# A minibinder against a zincin-like toxin domain

The target was a zincin-like metallopeptidase toxin domain-containing protein from Flavobacteriales; the sequence used may represent a single domain.

Target sequence: MEKILDEVFGFGDEVADHALTPAEKRVKDKNRRGQEKYERKNKKYSPDNIKGDGVLGGKVLSEADIEDWAKVLRKKFGTSLKKVDKFEDPRALAQFDPNTNTILYKENVTEYLMAHEHYHAEEMYHLGFDEYVKDAPLSNVLERDFTSENWQRLYKREKYVYDKLLKSAKDFNLNGDELNHAFYYFDGKILLELEKRKIKIPKM

The starting minibinder, 80 residues long: MTRKEVYLEMIEKLEEAGKGFKNPKIKKAFKKGLKKLRKAVERYNGSISSKVIREIFKLFGKLSFLIYNPDDKDEEEEKR

This is the structural model for those sequences.
Amino acid sequence: MEKILDEVFGFGDEVADHALTPAEKRVKDKNRRGQEKYERKNKKYSPDNIKGDGVLGGKVLSEADIEDWAKVLRKKFGTSLKKVDKFEDPRALAQFDPNTNTILYKENVTEYLMAHEHYHAEEMYHLGFDEYVKDAPLSNVLERDFTSENWQRLYKREKYVYDKLLKSAKDFNLNGDELNHAFYYFDGKILLELEKRKIKIPKM
Amino acid sequence: MTRKEVYLEMIEKLEEAGKGFKNPKIKKAFKKGLKKLRKAVERYNGSISSKVIREIFKLFGKLSFLIYNPDDKDEEEEKR
């Protein structure tokens, strides 16, 4: 049996993004300690040397960055931004809630995580609530019980976000590990499930 | 559409994005990476194989990182 690292991180519209596995937490903690030493002695970063406190070595948003994001989200999509202490799924780091049009985030949210969720908000803004949630799984349904239509809607949501992240990677200073994660999430988690279940991959 | 067809579509999007590179060394590296990615996708046979899928993931990541290269103009200027 081959294992795929499709459980590294999760993003969801009504469910929390996946938290790190134990192995990923060990790597993040080791990178965090090393990055803290580097930052105290140096103020310079490069894409190859970024060992930030965020997941995948990403830039953690400051309070000022979050305030800037809040202004942009409100103006563009009417979307609210709310800090939470915990998600019900402990693997979650950020979440877009279509019911309240709100991005929920925990401390140490990265620009990547915020950009990811903001593209879910963008999609809902374009489609409208009813079309955005149509055929999506209800929040309390287990993955084993998802319908074909549920999986196809999840595929469309994550493919939309990935395509947008790819085009705007420069704008958000995304590193290679963050782009790999974005790819893994739609492909390794969603598209693989479609293939395993023999569900027709929808056109976008 | 199949998973292979999804990957081929994504490759075409990367190829179009890569036409914007100004630095010839980056452009050449990107073209080489696209060739490797296309070959990996052609080897994909529809069965679950973490080795081929992991190669595809890594190549997409590397090529996406090259597209996001803030030094493209600086390297072109340095060649002058």

The site was largely helical, with the target's nonpolar L166, F183, F186 and L191 lying among the acidic D163, D187 and E195. The binder met it mainly with helices 1 and 3. Every structure and outcome here reflects a computed view of the interface, not a laboratory measurement.

Each design was built on and compared with the incumbent, the best so far. Substitutions were carried forward only when a design replaced it.

## K13→W and S50→N

The binder's K13, in helix 1, formed a salt bridge with target D163 but lay near the like charge of K159. S50, in helix 3, had no lasting contact. The pair was predicted to be neutral, and the starting design remained the incumbent. In a shifted pose, W13 rested against target L166 and K167 while N50 stayed unengaged, so nonpolar contact may have offset the lost bridge.

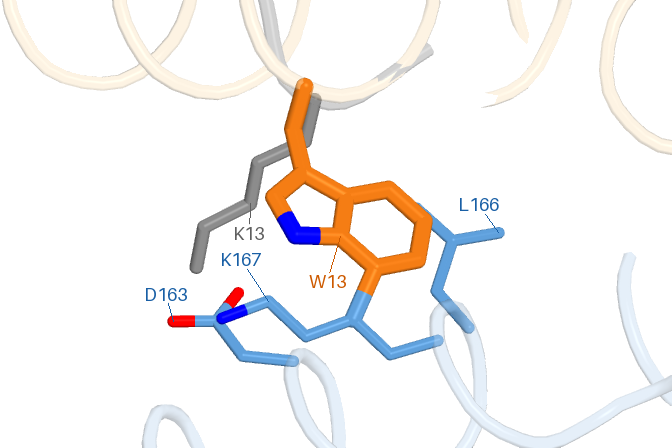
K13→W near D163, L166 and K167, with the old side chain gray, the new one orange and target residues blue. These views use one predicted model apiece and draw its polar contacts as dashes; the description keeps to bonds found in a majority of the models.

## F57→R

In binder helix 3, F57 lay against target F183, Y184, D187 and G188. The arginine design was expected to be a much stronger binder and became the incumbent. R57 kept contact with both aromatic rings and added a salt bridge to D187, probably because arginine combines a nonpolar stem with a positive tip. The pose also moved, and the binder's M1 formed a backbone hydrogen bond with target I201.

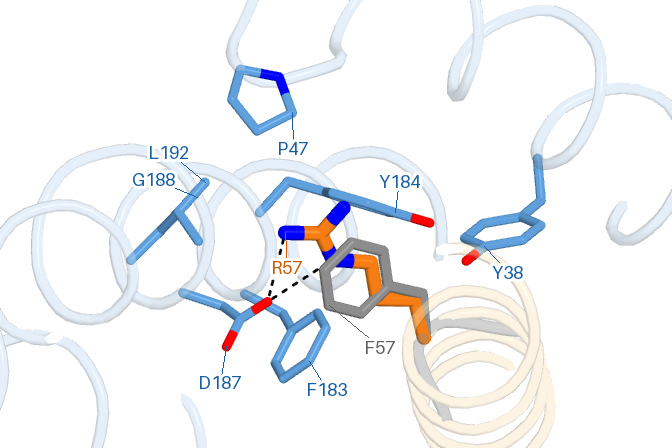
F57→R with target F183, Y184 and D187.

## M10→R

M10, in binder helix 1, nestled among target Y162, F183 and F186. Arginine here was predicted to be severely deleterious. No reliable binding pose emerged, plausibly because this aromatic cluster could not accommodate a buried charge.

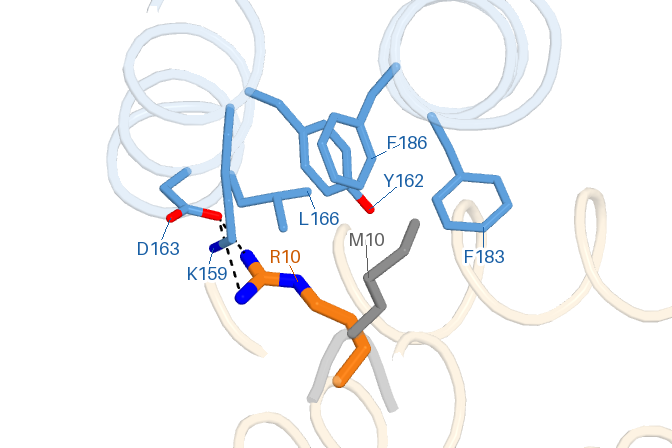
M10→R with target Y162, F183 and F186.

## R3→W and K36→F

The binder's R3, early in helix 1, formed salt bridges with target D187 and E195 and lay along L191 and L192. K36, in helix 2, hydrogen-bonded to the target's F11 backbone. A weaker binder was expected from these substitutions. W3 touched only E195, while F36 met target V8, F11 and L20. The new nonpolar contacts apparently did not repay the lost polar bonds, though neither change was tested alone.

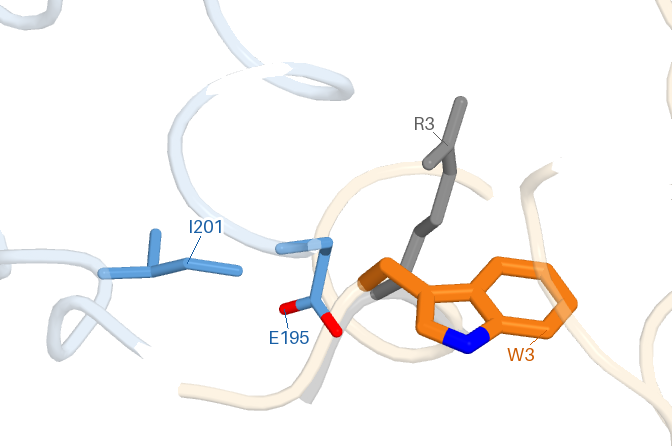
R3→W with target E195 and I201.

## L14→M and P70→Q

L14, in binder helix 1, touched target L166, whereas the loop residue P70 had no persistent partner. Together the changes were predicted to be deleterious. The pose shifted, but M14 still reached L166 and Q70 remained free, so the contacts offered no clear explanation.

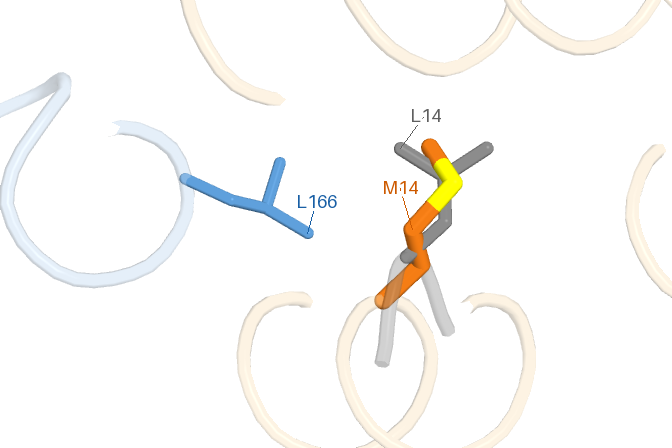
L14→M with target L166.

## Y7→L and K25→W

The binder's Y7, in helix 1, pressed against target D187 and hydrogen-bonded to it. K25, in helix 2, touched target M1 and L5. This design was expected to bind more weakly. L7 met target F183 instead, W25 met F9 and E24, and the backbone bond to I201 disappeared. Losing the tyrosine hydroxyl may have contributed, though the tryptophan could share responsibility.

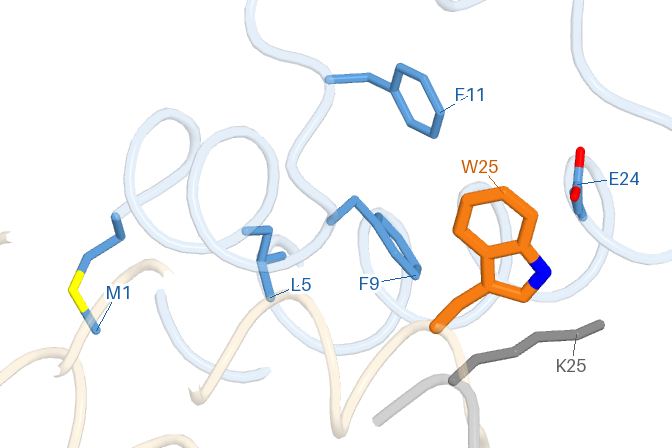
K25→W with target M1, L5, F9 and E24.

## I26→F and R57→F

I26, in binder helix 2, only grazed target L5 and F9, while R57 bridged to D187 and lay against F183 and Y184. The combination was predicted to be strongly deleterious. It yielded no dependable pose. Giving up the arginine fitted the earlier result at 57, but the starting design had docked with phenylalanine there, so F26 may have added to the damage.

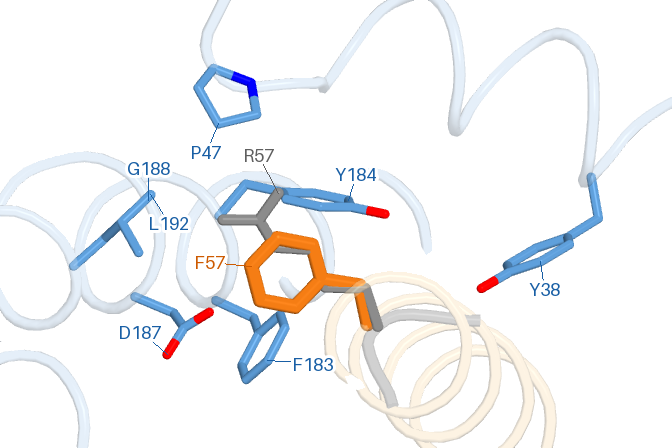
R57→F with target F183, Y184 and D187.

## I56→F and F60→H

Within binder helix 3, I56 had no regular target contact and F60 leaned on target F183. The resulting design was expected to be a stronger binder, and it took over as incumbent. As the pose adjusted, F56 reached F183, and H60 hydrogen-bonded to target Y162 and N180 while touching L179 and F183. One ring seemingly supplied nonpolar contact and the other polar bonds, but their contributions were not separated.

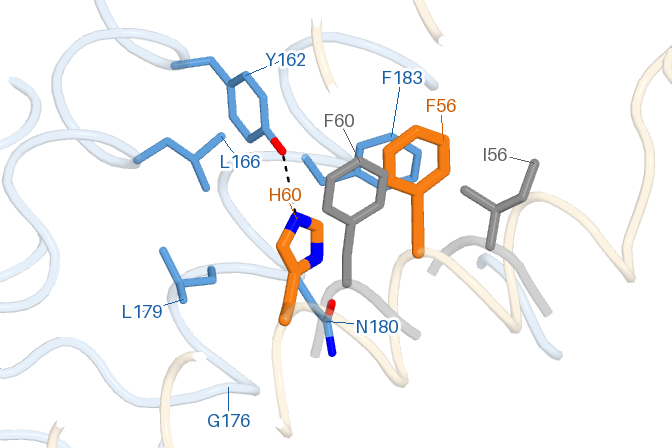
I56→F and F60→H with target Y162, L179, N180 and F183.

## Y68→I

The binder's loop residue Y68 hydrogen-bonded to the backbone of target N173 and rested against N173 and N175. The substitution was predicted to be deleterious. I68 found no lasting partner, probably because it was too short and lacked a polar group for this asparagine-rich loop.

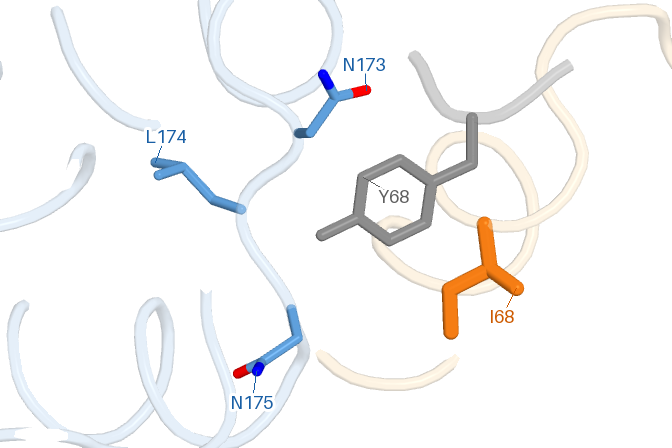
Y68→I with target N173, L174 and N175.

## R3→I

In the incumbent, R3 still paired with target D187 and E195 and touched L191 and L192. Isoleucine was expected to give a weaker binder. I3 kept contact with L191 and E195 but could form neither salt bridge, and the pose moved. This single change suggested that nonpolar contact could not replace the arginine's charge.

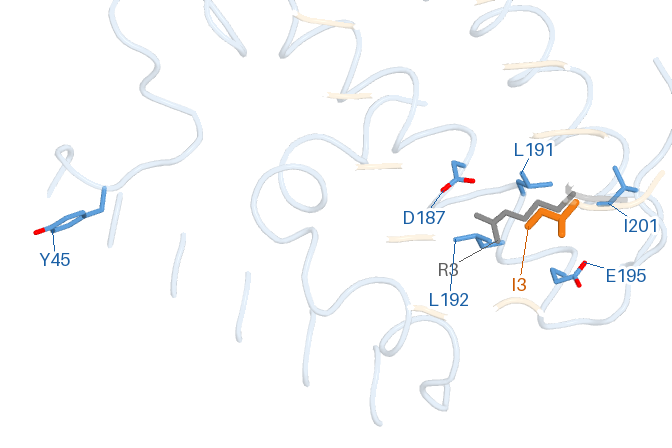
R3→I with target D187, L191 and E195.

## I53→Q

I53, in binder helix 3, touched target Y45. The prediction for glutamine was deleterious. Q53 traded that contact for a hydrogen bond to target D187, which perhaps added little to a carboxylate that already had partners.

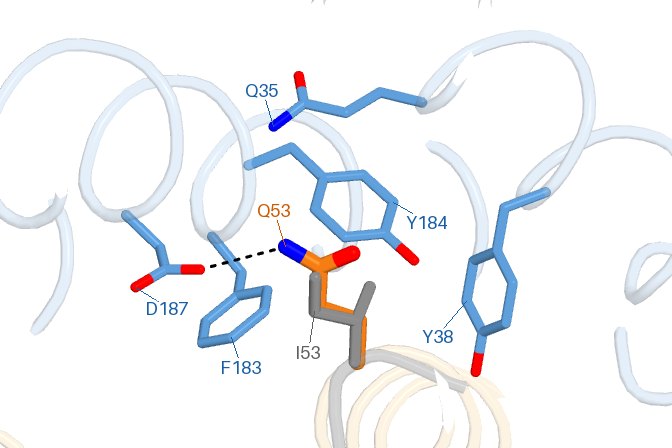
I53→Q with target F183, Y184 and D187.

## I67→Y

From a binder loop, I67 lay against target A169 and K170. With tyrosine, the design was expected to be a weaker binder. Y67 touched the same two residues, but the binder's H60 lost its hydrogen bond to target N180. The larger ring may have disturbed nearby contacts without gaining partners.

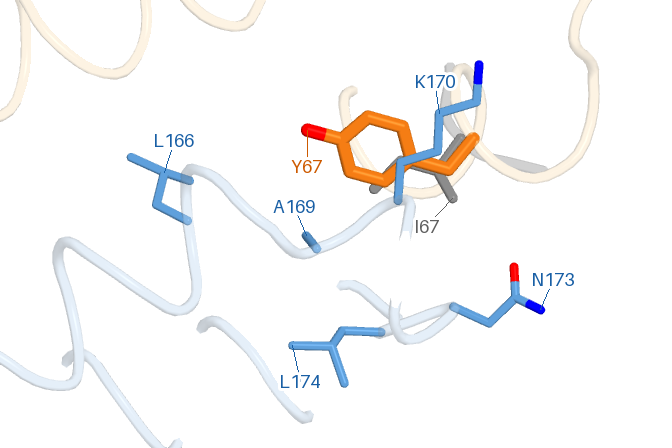
I67→Y with target A169 and K170.

## H60→Y

The binder's H60 hydrogen-bonded to target Y162 and N180 and contacted L179 and F183. This substitution was predicted to be highly deleterious. Y60 touched Y162 and F183 but made neither hydrogen bond, and in the altered pose the binder's V6 left target F186 and L191. Histidine's smaller ring, with its two nitrogens, probably fitted where the longer phenol could not.

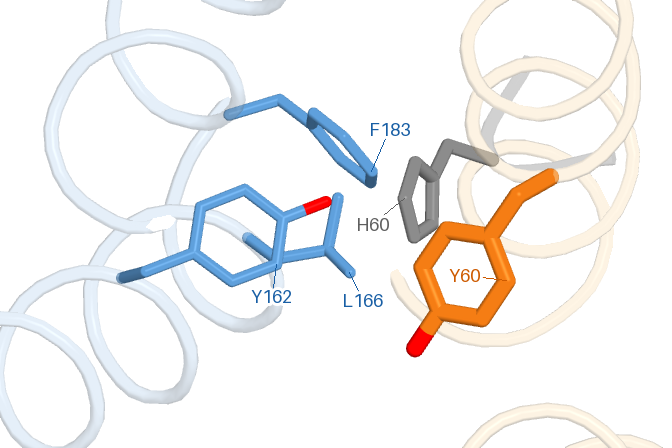
H60→Y with target Y162, L166 and F183.

## R3→N and G46→L

The binder's R3 held its two salt bridges, while the loop residue G46 just brushed target E195. A much weaker binder was expected of this pair. The pose shifted, leaving N3 with only a hydrogen bond to E195 and L46 with no stable contact. As with tryptophan and isoleucine, position 3 had lost its charge; replacing a flexible glycine may also have strained the loop.

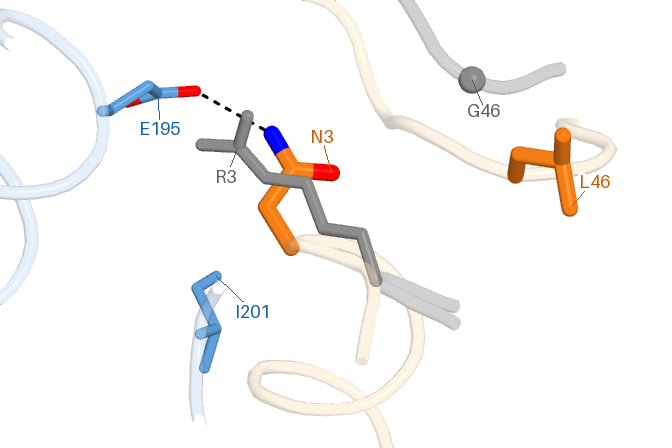
R3→N and G46→L with target E195 and I201.

## K13→I and N23→D

The binder's K13 lay against target D163 and formed a salt bridge with it, while the loop residue N23 had no consistent contact. The pair was predicted to be beneficial and became the incumbent. In a shifted pose, I13 spanned target D163, L166 and K167, and D23 stayed unengaged. Tryptophan had also reached L166 and K167 without a predicted gain, so isoleucine's compactness may have mattered, although D23 or the intervening substitutions could also have been responsible.

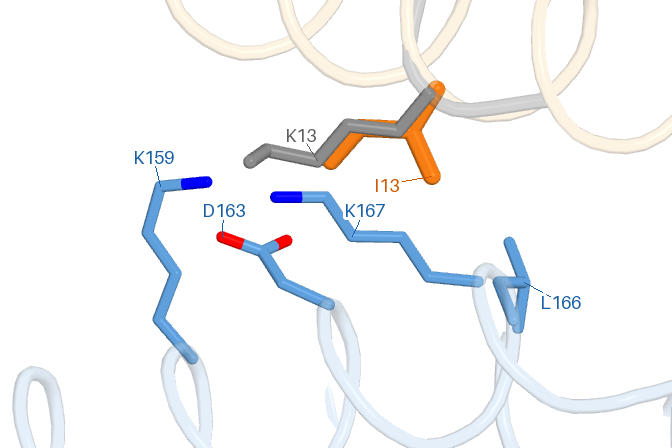
K13→I with target D163, L166 and K167.

## What the target asked of a binder

The best design carried K13→I, N23→D, I56→F, F57→R and F60→H. It had a confidently modelled interface and was expected to be a far stronger binder than the starting design.

Final sequence: MTRKEVYLEMIEILEEAGKGFKDPKIKKAFKKGLKKLRKAVERYNGSISSKVIREFRKLHGKLSFLIYNPDDKDEEEEKR

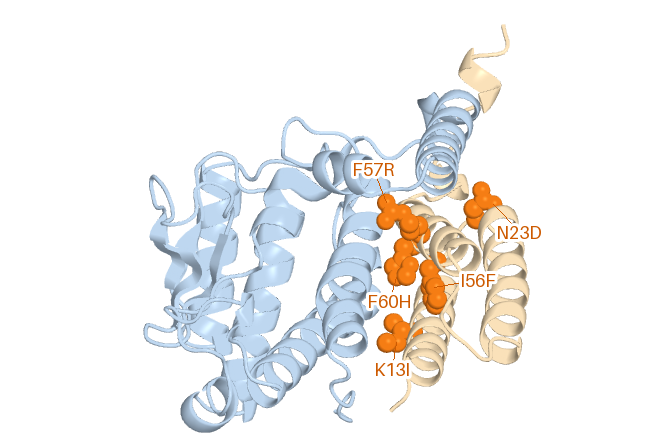
The final complex, with the target pale blue, the binder pale orange and side chains that differ from the start as orange spheres.

The predictions favored a nonpolar center around target F183, with methionine at binder position 10, isoleucine at 53 and phenylalanine at 56. Compact nonpolar residues at 13 and 14 covered target L166, and histidine at 60 hydrogen-bonded to Y162, although its bond to N180 did not persist.

The target's acidic D187 and E195 were best met by the binder's R3, supported by Y7. Arginine was also favored at 57, though in the final model it lay against target N180 and F183 without its earlier salt bridge. In the binder's loop, the predictions preferred isoleucine at 67 and tyrosine at 68.

They disfavored placing a charge in the aromatic cluster at position 10, removing the charge at 3, making 53 polar, and introducing tyrosine at 60 or 67.